Reading an antibody interface on an EthD domain protein

The target is an EthD domain-containing protein from Coleophoma. Its binding site combines helices, strands and loops, offering aromatic rings, polar side chains and exposed backbone.

Target sequence: MPATVTLIYPLPTDTNAKPFDFTYYAEKHMPMVYEYWSSVGMTGYKVTKLEADSGYSTLCTLEWESAAAFRTAHSNQDVSTKIFGDIPNFSTVSPGIFVVGEVVASK

The binder is an antibody Fv, starting from this design: VH: QVQLVQSGGEVKKPGASVKVSCKASGYTFLSSAISWVRQAPGQGLEWMGWIYMSVDVANYEQKFQGRVTMTTDTSTGTAYMELRSLTSDDTAVYYCARETQYDPSSNASPDTYVWGQGTTVTVSS VL: DIQLTQSPDSLAVSLGERATINCKSSQSLFVERRELNYLAWYQQKPGQPPKLLIYWASNRLSGVPDRFSGSGSGTDFTLTISSLQAEDVAVYYCQQYLGYKSTFGGGTKVDIK

Computed backbone of the complex, before any changes:
């Protein structure tokens, strides 16, 4: 079953904190993630800037061949450390929501 | 108020396993990461790893890779840390702590940086 | 992996005097794009879990007395207690949280002379 991994970054509570860096995320971080994970079952991704009223800055959806493929890929500790260790380069906060789900419909 | 309540202390023999629980109250556990940190008697703090509840995947310090398993039960809001093949060097207080949702720039109360009360594991022959 | 070295291992200071604790990181903790150092300081009293004092190297957590201050950048960091009080007797730890993995310094025990 195809799966989606969803990450949602909240807005920092400190209004003086630097905002989420979409340029770095889109041009550096996500290409690195895709380079590591495309050969092990990641099929695509989408990055969405959320409206400020939501309380969240950023939605990232990762498309995967299956939930099992994602869990296997994530279990590679060297790769996961590089991918998630990159967060400080684009966000002052870690994801507030980080979930895996099976795709039941798409068009 | 957010609290992390850990299971009670345990006495184990070398070669056994221990599984420590950490129950979160006062918030939704699905969007949290939990770290596990231990402290041997008279020693400093040693980070063991962390887990996000919803992905059922943990990241472990290299020293513990292969001996530790961190899991979660979302229906109860409980995190678990299992350490196998115990030796006397594993005698320690084991803490769980809330990880990565923390925004230190906020004026949130100290409760935002919640640690469990600790679980003493004694390994003796 | 990022290693943290604290010095001294223990420190005895007279009441009302300054206590200074150092933490050195094997790698820079400064992230230029955020202009932040990903270093925290914790206080731990006997029988208690650690308590956060300082985050981002120099930001005091709400409710922490202003005699506690953090300074430094990159690889070298300092926790200062400007006028030691009896309740400040504890072990102090630095922590890096830059990467996906965290590490702690070895701790510095602070006592009254």
């Amino acid at each position: 079953m195809p799966a989606t991994v969803t990450l949602i970054y909240p807005l920092p509570t400190d209004t003086n904190a630097k905002p989420f860096d979409f340029t770095y995320y889109a041009e550096k971080h996500m290409p690195m993630v895709y380079e590591y994970w495309s050969s092990v079952g990641m099929t695509g991704y989408k990055v969405t800037k959320l409206e400020a009223d939501s309380g969240y800055s950023t939605l990232c959806t990762l498309e995967w061949e299956s939930a099992a493929a994602f869990r296997t890929a994530h279990s590679n500790q060297d790769v996961s450390t590089k991918i998630f260790g990159d967060i400080p380069n684009f966000s002052t906060v870690s994801p507030g929501i980080f979930v895996v789900g099976e795709v039941v419909a798409s068009k | 108020q957010v609290q992390l309540v850990q299971s009670g202390g345990e006495v184990k023999k070398p070669g056994a396993s221990v599984k420590v629980s950490c129950k979160a109250s006062g918030y939704t556990f699905l969007s949290s990461a939990i770290s596990w940190v231990r402290q041997a008697p008279g020693q400093g703090l040693e980070w063991m790893g962390w887990i996000y509840m919803s992905v059922d995947v943990a990241n472990y310090e290299q020293k513990f890779q292969g001996r530790v398993t961190m899991t979660t039960d979302t229906s109860t809001g409980t995190a678990y840390m299992e350490l196998r093949s115990l030796t006397s060097d594993d005698t320690a207080v084991y803490y769980c702590a809330r990880e990565t949702q923390y925004d230190p720039s906020s004026n949130a109360s100290p409760d935002t940086y919640v640690w469990g009360q600790g679980t003493t594991v004694t390994v003796s022959s | 992996d990022i290693q943290l070295t604290q010095s001294p291992d223990s420190l005895a200071v007279s009441l009302g005097e300054r206590a200074t604790i150092n933490c050195k990181s094997s790698q820079s903790l400064f992230v230029e794009r955020r202009e932040l150092n990903y270093l925290a300081w914790y206080q731990q009293k006997p029988g208690q879990p650690p308590k956060l004092l300082i985050y981002w190297a120099s930001n005091r957590l709400s409710g922490v007395p202003d005699r506690f201050s953090g300074s430094g950048s990159g690889t070298d960091f300092t926790l200062t207690i400007s006028s030691l009080q009896a309740e400040d007797v504890a072990v102090y730890y630095c922590q890096q949280y830059l990467g996906y993995k965290s590490t702690f310094g070895g701790g510095t025990k602070v006592d009254i002379k």

Binder residues carry HC for heavy chain or LC for light chain, numbered sequentially along each chain, and unprefixed residues are the target's. Every structure and effect here is computed, and none is measured. Each step makes replacements in the incumbent, the best design so far, and is compared with it.

Does LC Y100→K, in CDR-L3, improve binding? Prediction: No, it makes binding far worse. The tyrosine hydrogen-bonds to target H74 and rests against S80, T81 and F84. With lysine, the binder has no reliable placement. A flexible, charged chain probably cannot replace a broad ring on this helical surface. The tyrosine stays.

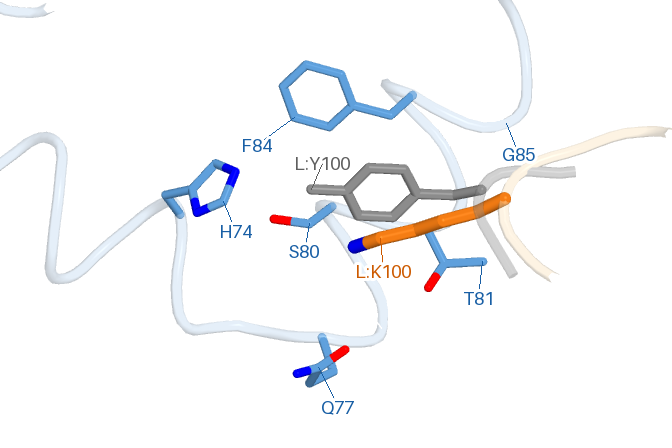
LC Y100→K is shown near target H74, T81 and F84, with the old side chain gray, the new one orange and target residues blue. The close-ups each come from a single predicted structure, whose polar contacts are dashed; some don't hold up in repeat predictions, and the text doesn't count them.

Which direction does binding move with HC Y52→V / LC G99→H? Prediction: Sharply downward. The CDR-H2 tyrosine lies against target F98, while the CDR-L3 glycine has no lasting contact. The variant's position on the target is uncertain. Losing an aromatic partner for F98 may hurt, but the histidine could also be responsible, and neither is kept.

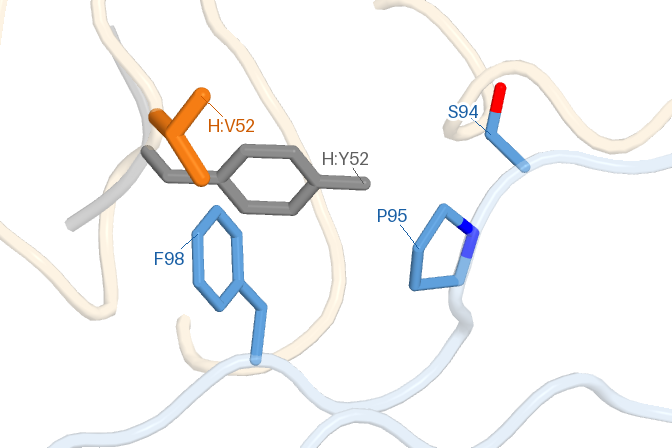
HC Y52→V is laid onto the earlier design's pose beside target S94, P95 and F98.

Would HC A58→P / LC R34→K disrupt binding? Prediction: Yes, binding is disrupted, and no dependable pose emerges. The alanine's backbone hydrogen-bonds to target Q77, and the CDR-L1 arginine bonds to the backbone of K18, P19 and F90. Proline has no backbone NH, and lysine lacks arginine's wide fan of hydrogen-bond donors, so either could explain the drop. Both are discarded.

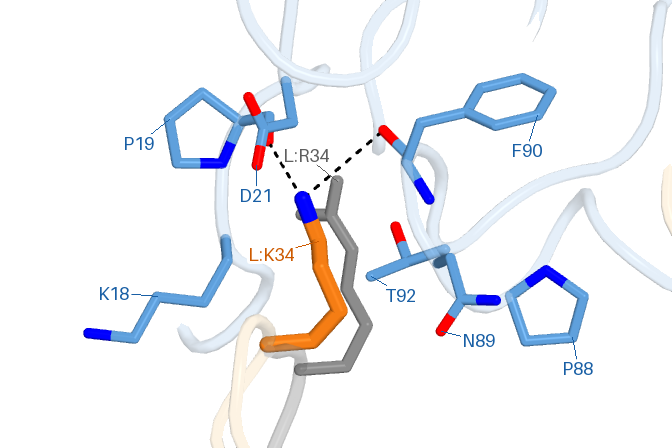
LC R34→K appears with target K18, P19, P88 and F90.

Can you tell whether HC Y52→W / LC G99→L compromises binding? Prediction: It doesn't; it strengthens it greatly. Tryptophan keeps the contact with target F98, plausibly covering it with a larger ring, while leucine only grazes G85. The credit cannot be divided between them. Both enter the new incumbent.

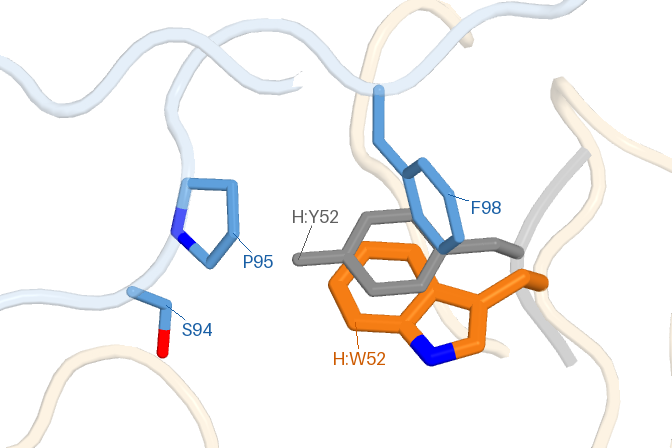
HC Y52→W is drawn beside target S94, P95 and F98.

Is LC L99→V harmful or helpful to the complex? Prediction: Very harmful. The light touch on target G85 disappears, as do the hydrogen bonds from HC N59 to Q77 and from LC Y100 to H74, although HC S31 gains contact with I97. Leucine's own contact seems too small to explain this, so it may help position its neighbors. It is retained.

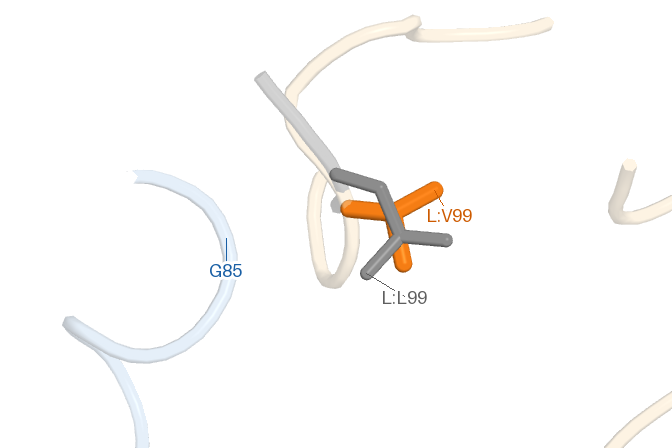
LC L99→V is shown with target G85.

Does HC V55→F / HC S105→N improve binding? Prediction: No, it makes binding much worse. The CDR-H2 valine sits against target F98, V99 and V100, and its backbone bonds to R71. Phenylalanine reaches F70 and H74 but gives up V99 and that bond. In CDR-H3, asparagine loses serine's faint contact with T13 and V93, and elsewhere HC N59 loses its bond to Q77. The bulky ring may displace its loop, though it is not tested alone. The incumbent stands.

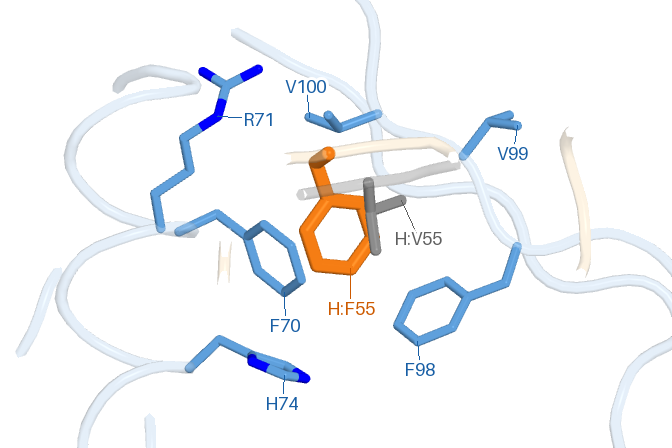
HC V55→F appears among target F70, R71, H74, F98, V99 and V100.

Which way does binding move with HC S31→I / LC R33→K? Prediction: Upward. In CDR-H1, isoleucine gives up serine's hydrogen bond to the target G96 backbone and only brushes that residue. In CDR-L1, lysine preserves the arginine's salt bridge with D21 and its packing on N89. These contacts do not explain the gain. Both replacements are carried forward.

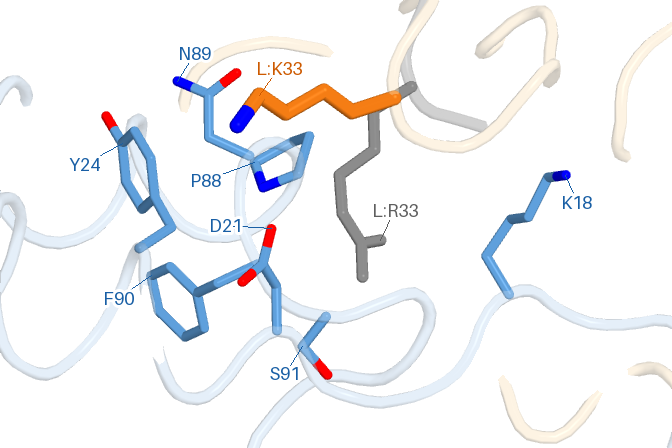
LC R33→K is drawn with target D21, Y24 and N89.

Would HC Y102→F, in CDR-H3, disrupt binding? Prediction: No, binding looks undisturbed. Tyrosine skims target V93, and phenylalanine skims S94 and P95 instead. The hydroxyl appears to contribute little here. With no clear gain, the incumbent keeps its tyrosine.

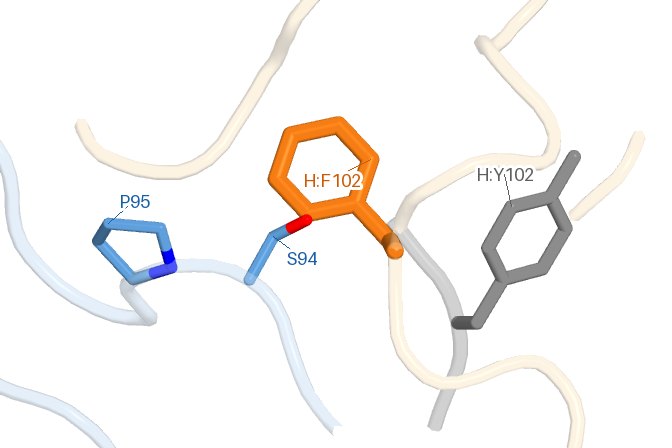
HC Y102→F is shown beside target S94 and P95.

Does HC Q101→S / HC S106→N, both in CDR-H3, compromise binding? Prediction: No, binding is intact and about level. A marginal contact with target S94 goes, and the backbone bond from HC S106 to T13 gives way to light contact with P10, L11 and T13. Meanwhile HC I31 settles against G96 and I97, and HC Q65 bonds to Q77. The gains may offset the losses, and the pair is not adopted.

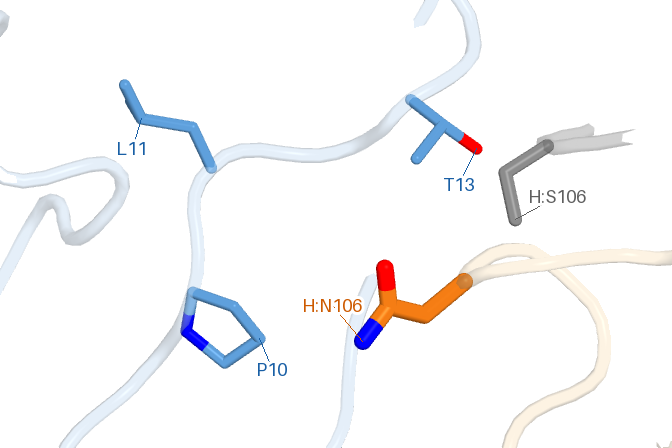
HC S106→N appears near target P10, L11 and T13, with the old binder laid onto the new pose.

Is HC N59→L / LC K33→H harmful or helpful? Prediction: Strongly harmful. In CDR-H2, leucine trades a hydrogen bond to target Q77 for packing on Q77 and S80. Histidine bonds to the N89 backbone but loses the D21 salt bridge. HC A58 gains a bond to Q77, while LC R34 lets go of P88 and HC V57 of R71. The lost charge pair is a plausible cause, though leucine may share the blame. Neither is kept.

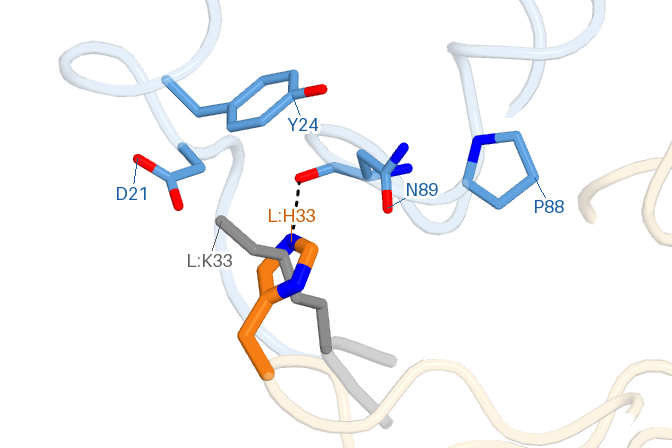
LC K33→H is drawn with target D21, Y24, P88 and N89.

Does LC R34→P / LC Y100→N improve binding? Prediction: No, it makes binding far worse, leaving no trustworthy pose. In the incumbent, the arginine bonds to target T92 and the backbone of K18, P19 and P88, while the tyrosine spans H74, S80, T81 and F84. Proline cannot donate such bonds, and asparagine offers much less surface. Either loss might suffice, and both original residues remain.

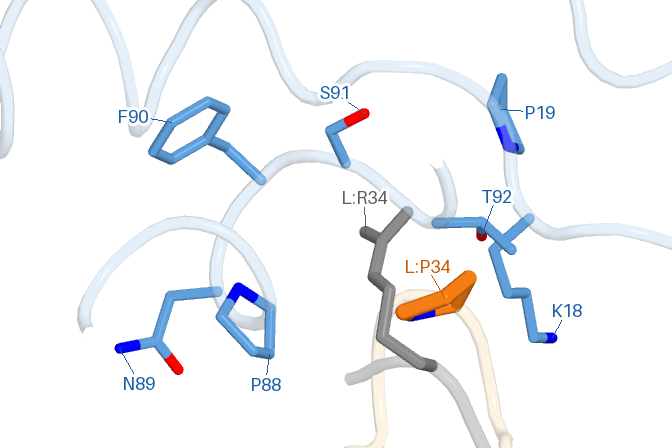
LC R34→P is laid onto the earlier design's pose near target K18, P19, P88 and T92.

Which direction does binding move with LC Y38→W, in CDR-L1? Prediction: Nowhere; it stays roughly flat. Either ring rests on target P88, as aromatic faces often do on proline. LC K33 gains contact with Y24, while LC R34 loses its bond to T92. The larger ring seems to add little, so tyrosine stays.

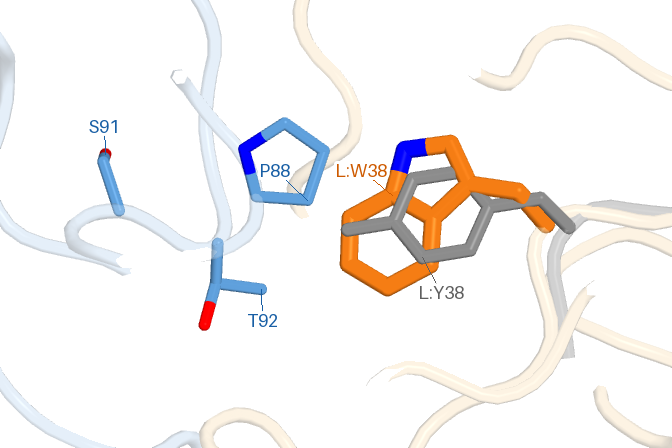
LC Y38→W is shown with target P88, S91 and T92.

Would LC K33→Y / LC E35→T disrupt binding? Prediction: Yes, severely. The salt bridges from these CDR-L1 residues to target D21 and K18 both vanish, and threonine finds no steady partner. Tyrosine spreads across K18, D21 and N89 through T92 and bonds to K18 and P19, but LC R34 loses its bonds to the backbone of K18, P19 and P88. The ring may be intruding on the arginine's place, so more contact need not mean a better fit. The pair is dropped.

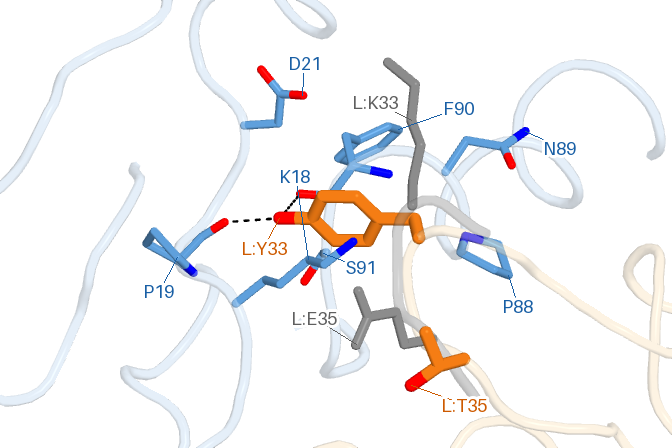
LC K33→Y / LC E35→T appears with target K18, P19, D21 and N89.

Can you tell whether HC D56→T / LC Y100→F compromises binding? Prediction: Yes, binding is compromised. Threonine, like the CDR-H2 aspartate, hardly reaches target R71, and neighboring HC V57 loses its contact there. Phenylalanine still lies on T81 and F84 but loses S80 and the H74 hydrogen bond. This suggests the tyrosine's hydroxyl matters as well as its ring, although threonine may contribute. The incumbent holds.

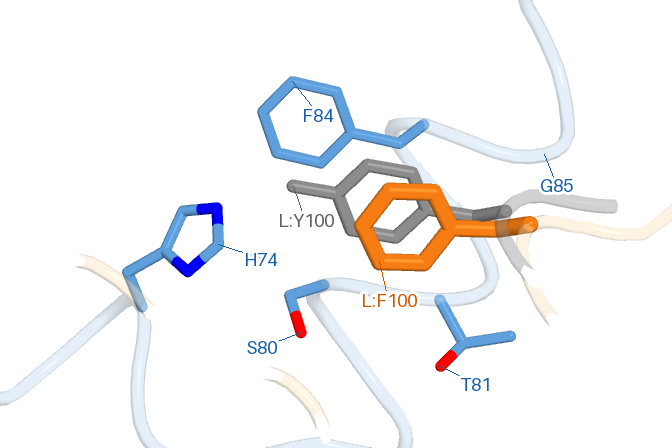
LC Y100→F is drawn beside target H74, S80, T81 and F84.

Is LC E35→D harmful or helpful? Prediction: Neither; roughly neutral. Glutamate packs against target K18 and forms a salt bridge with it, whereas the shorter aspartate only just reaches it. That bridge therefore seems dispensable, provided perhaps that the negative charge remains. Glutamate is retained.

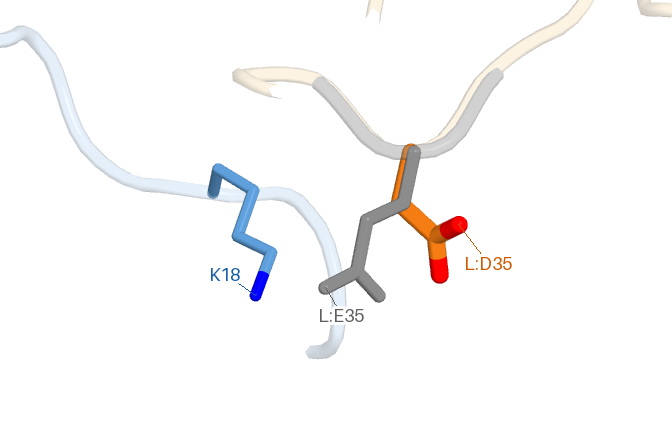
LC E35→D is shown with target K18.

Does HC Y102→R / LC K33→M improve binding? Prediction: No, it makes binding much worse. Arginine swaps a faint contact with target V93 for one with T92. Methionine packs on K18, P88, N89 and F90 but cannot form the D21 salt bridge. Despite some new contacts, including a bond to S91, LC R34 again loses the backbone of K18, P19 and P88. A positive charge at LC 33 may keep this loop aligned, though the heavy-chain replacement clouds that inference. Both are set aside.

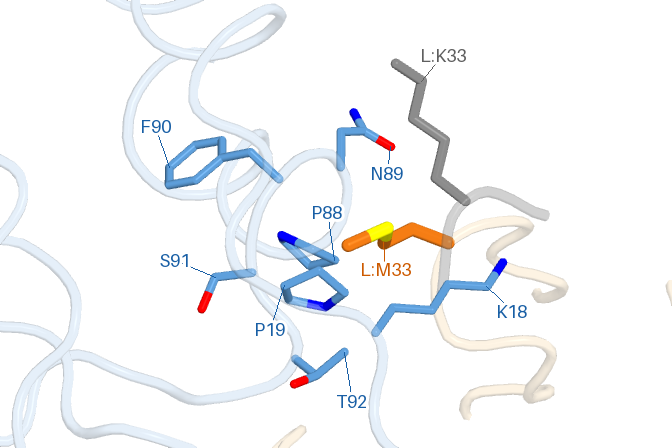
LC K33→M appears among target K18, P88, N89 and F90.

Which direction does binding move with HC N59→Y? Prediction: Upward. Asparagine hydrogen-bonds to target Q77, whereas tyrosine lies against Q77 and bonds to T81. LC Y100 also gains packing on H74. Tyrosine seems to suit this helical surface by combining a flat face with a far-reaching polar tip, which the earlier leucine lacks. This design becomes the incumbent.

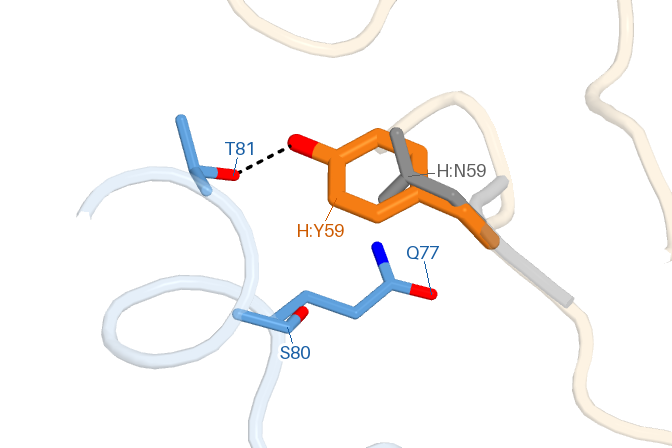
HC N59→Y is drawn with target Q77, S80 and T81.

The best design overall carries HC S31→I / HC Y52→W / HC N59→Y / LC R33→K / LC G99→L. It is predicted to bind far better than the start, with a confidently modelled interface.

Final sequence: VH: QVQLVQSGGEVKKPGASVKVSCKASGYTFLISAISWVRQAPGQGLEWMGWIWMSVDVAYYEQKFQGRVTMTTDTSTGTAYMELRSLTSDDTAVYYCARETQYDPSSNASPDTYVWGQGTTVTVSS VL: DIQLTQSPDSLAVSLGERATINCKSSQSLFVEKRELNYLAWYQQKPGQPPKLLIYWASNRLSGVPDRFSGSGSGTDFTLTISSLQAEDVAVYYCQQYLLYKSTFGGGTKVDIK

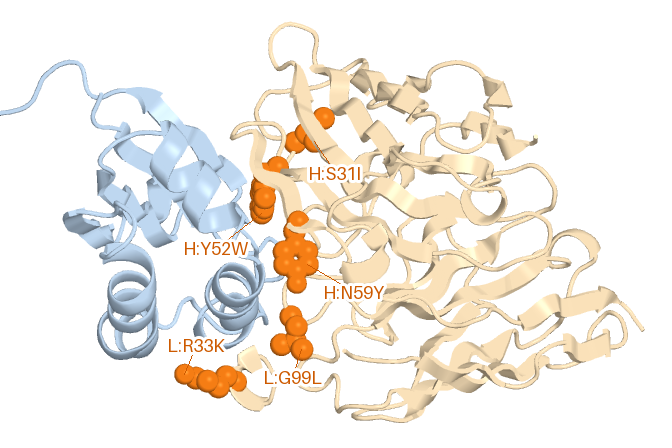
The whole final complex shows the target in pale blue, the binder in pale orange and the side chains that differ from the start as orange spheres.

On the target's helical surface, the predictions favor tyrosines that both pack and hydrogen-bond: LC Y100 across H74, S80, T81 and F84, and HC Y59 across Q77 and T81. Beside them, LC 99 does much better as leucine than as valine. Around F98, they favor a large aromatic at HC 52 and a compact hydrophobic residue at HC 55, though the evidence for both comes from paired replacements.

Along the stretches from K18 to D21 and P88 to T92, the predictions favor arginine at LC 34 to bond with the target's backbone, a positive side chain at LC 33 facing D21, and an aromatic at LC 38 on P88. There is some latitude: glutamate or aspartate at LC 35, tyrosine or tryptophan at LC 38, and tyrosine or phenylalanine at HC 102. They argue against giving up the ring or hydroxyl of LC Y100, replacing LC R34, or trading the D21 salt bridge for extra packing that unsettles that arginine.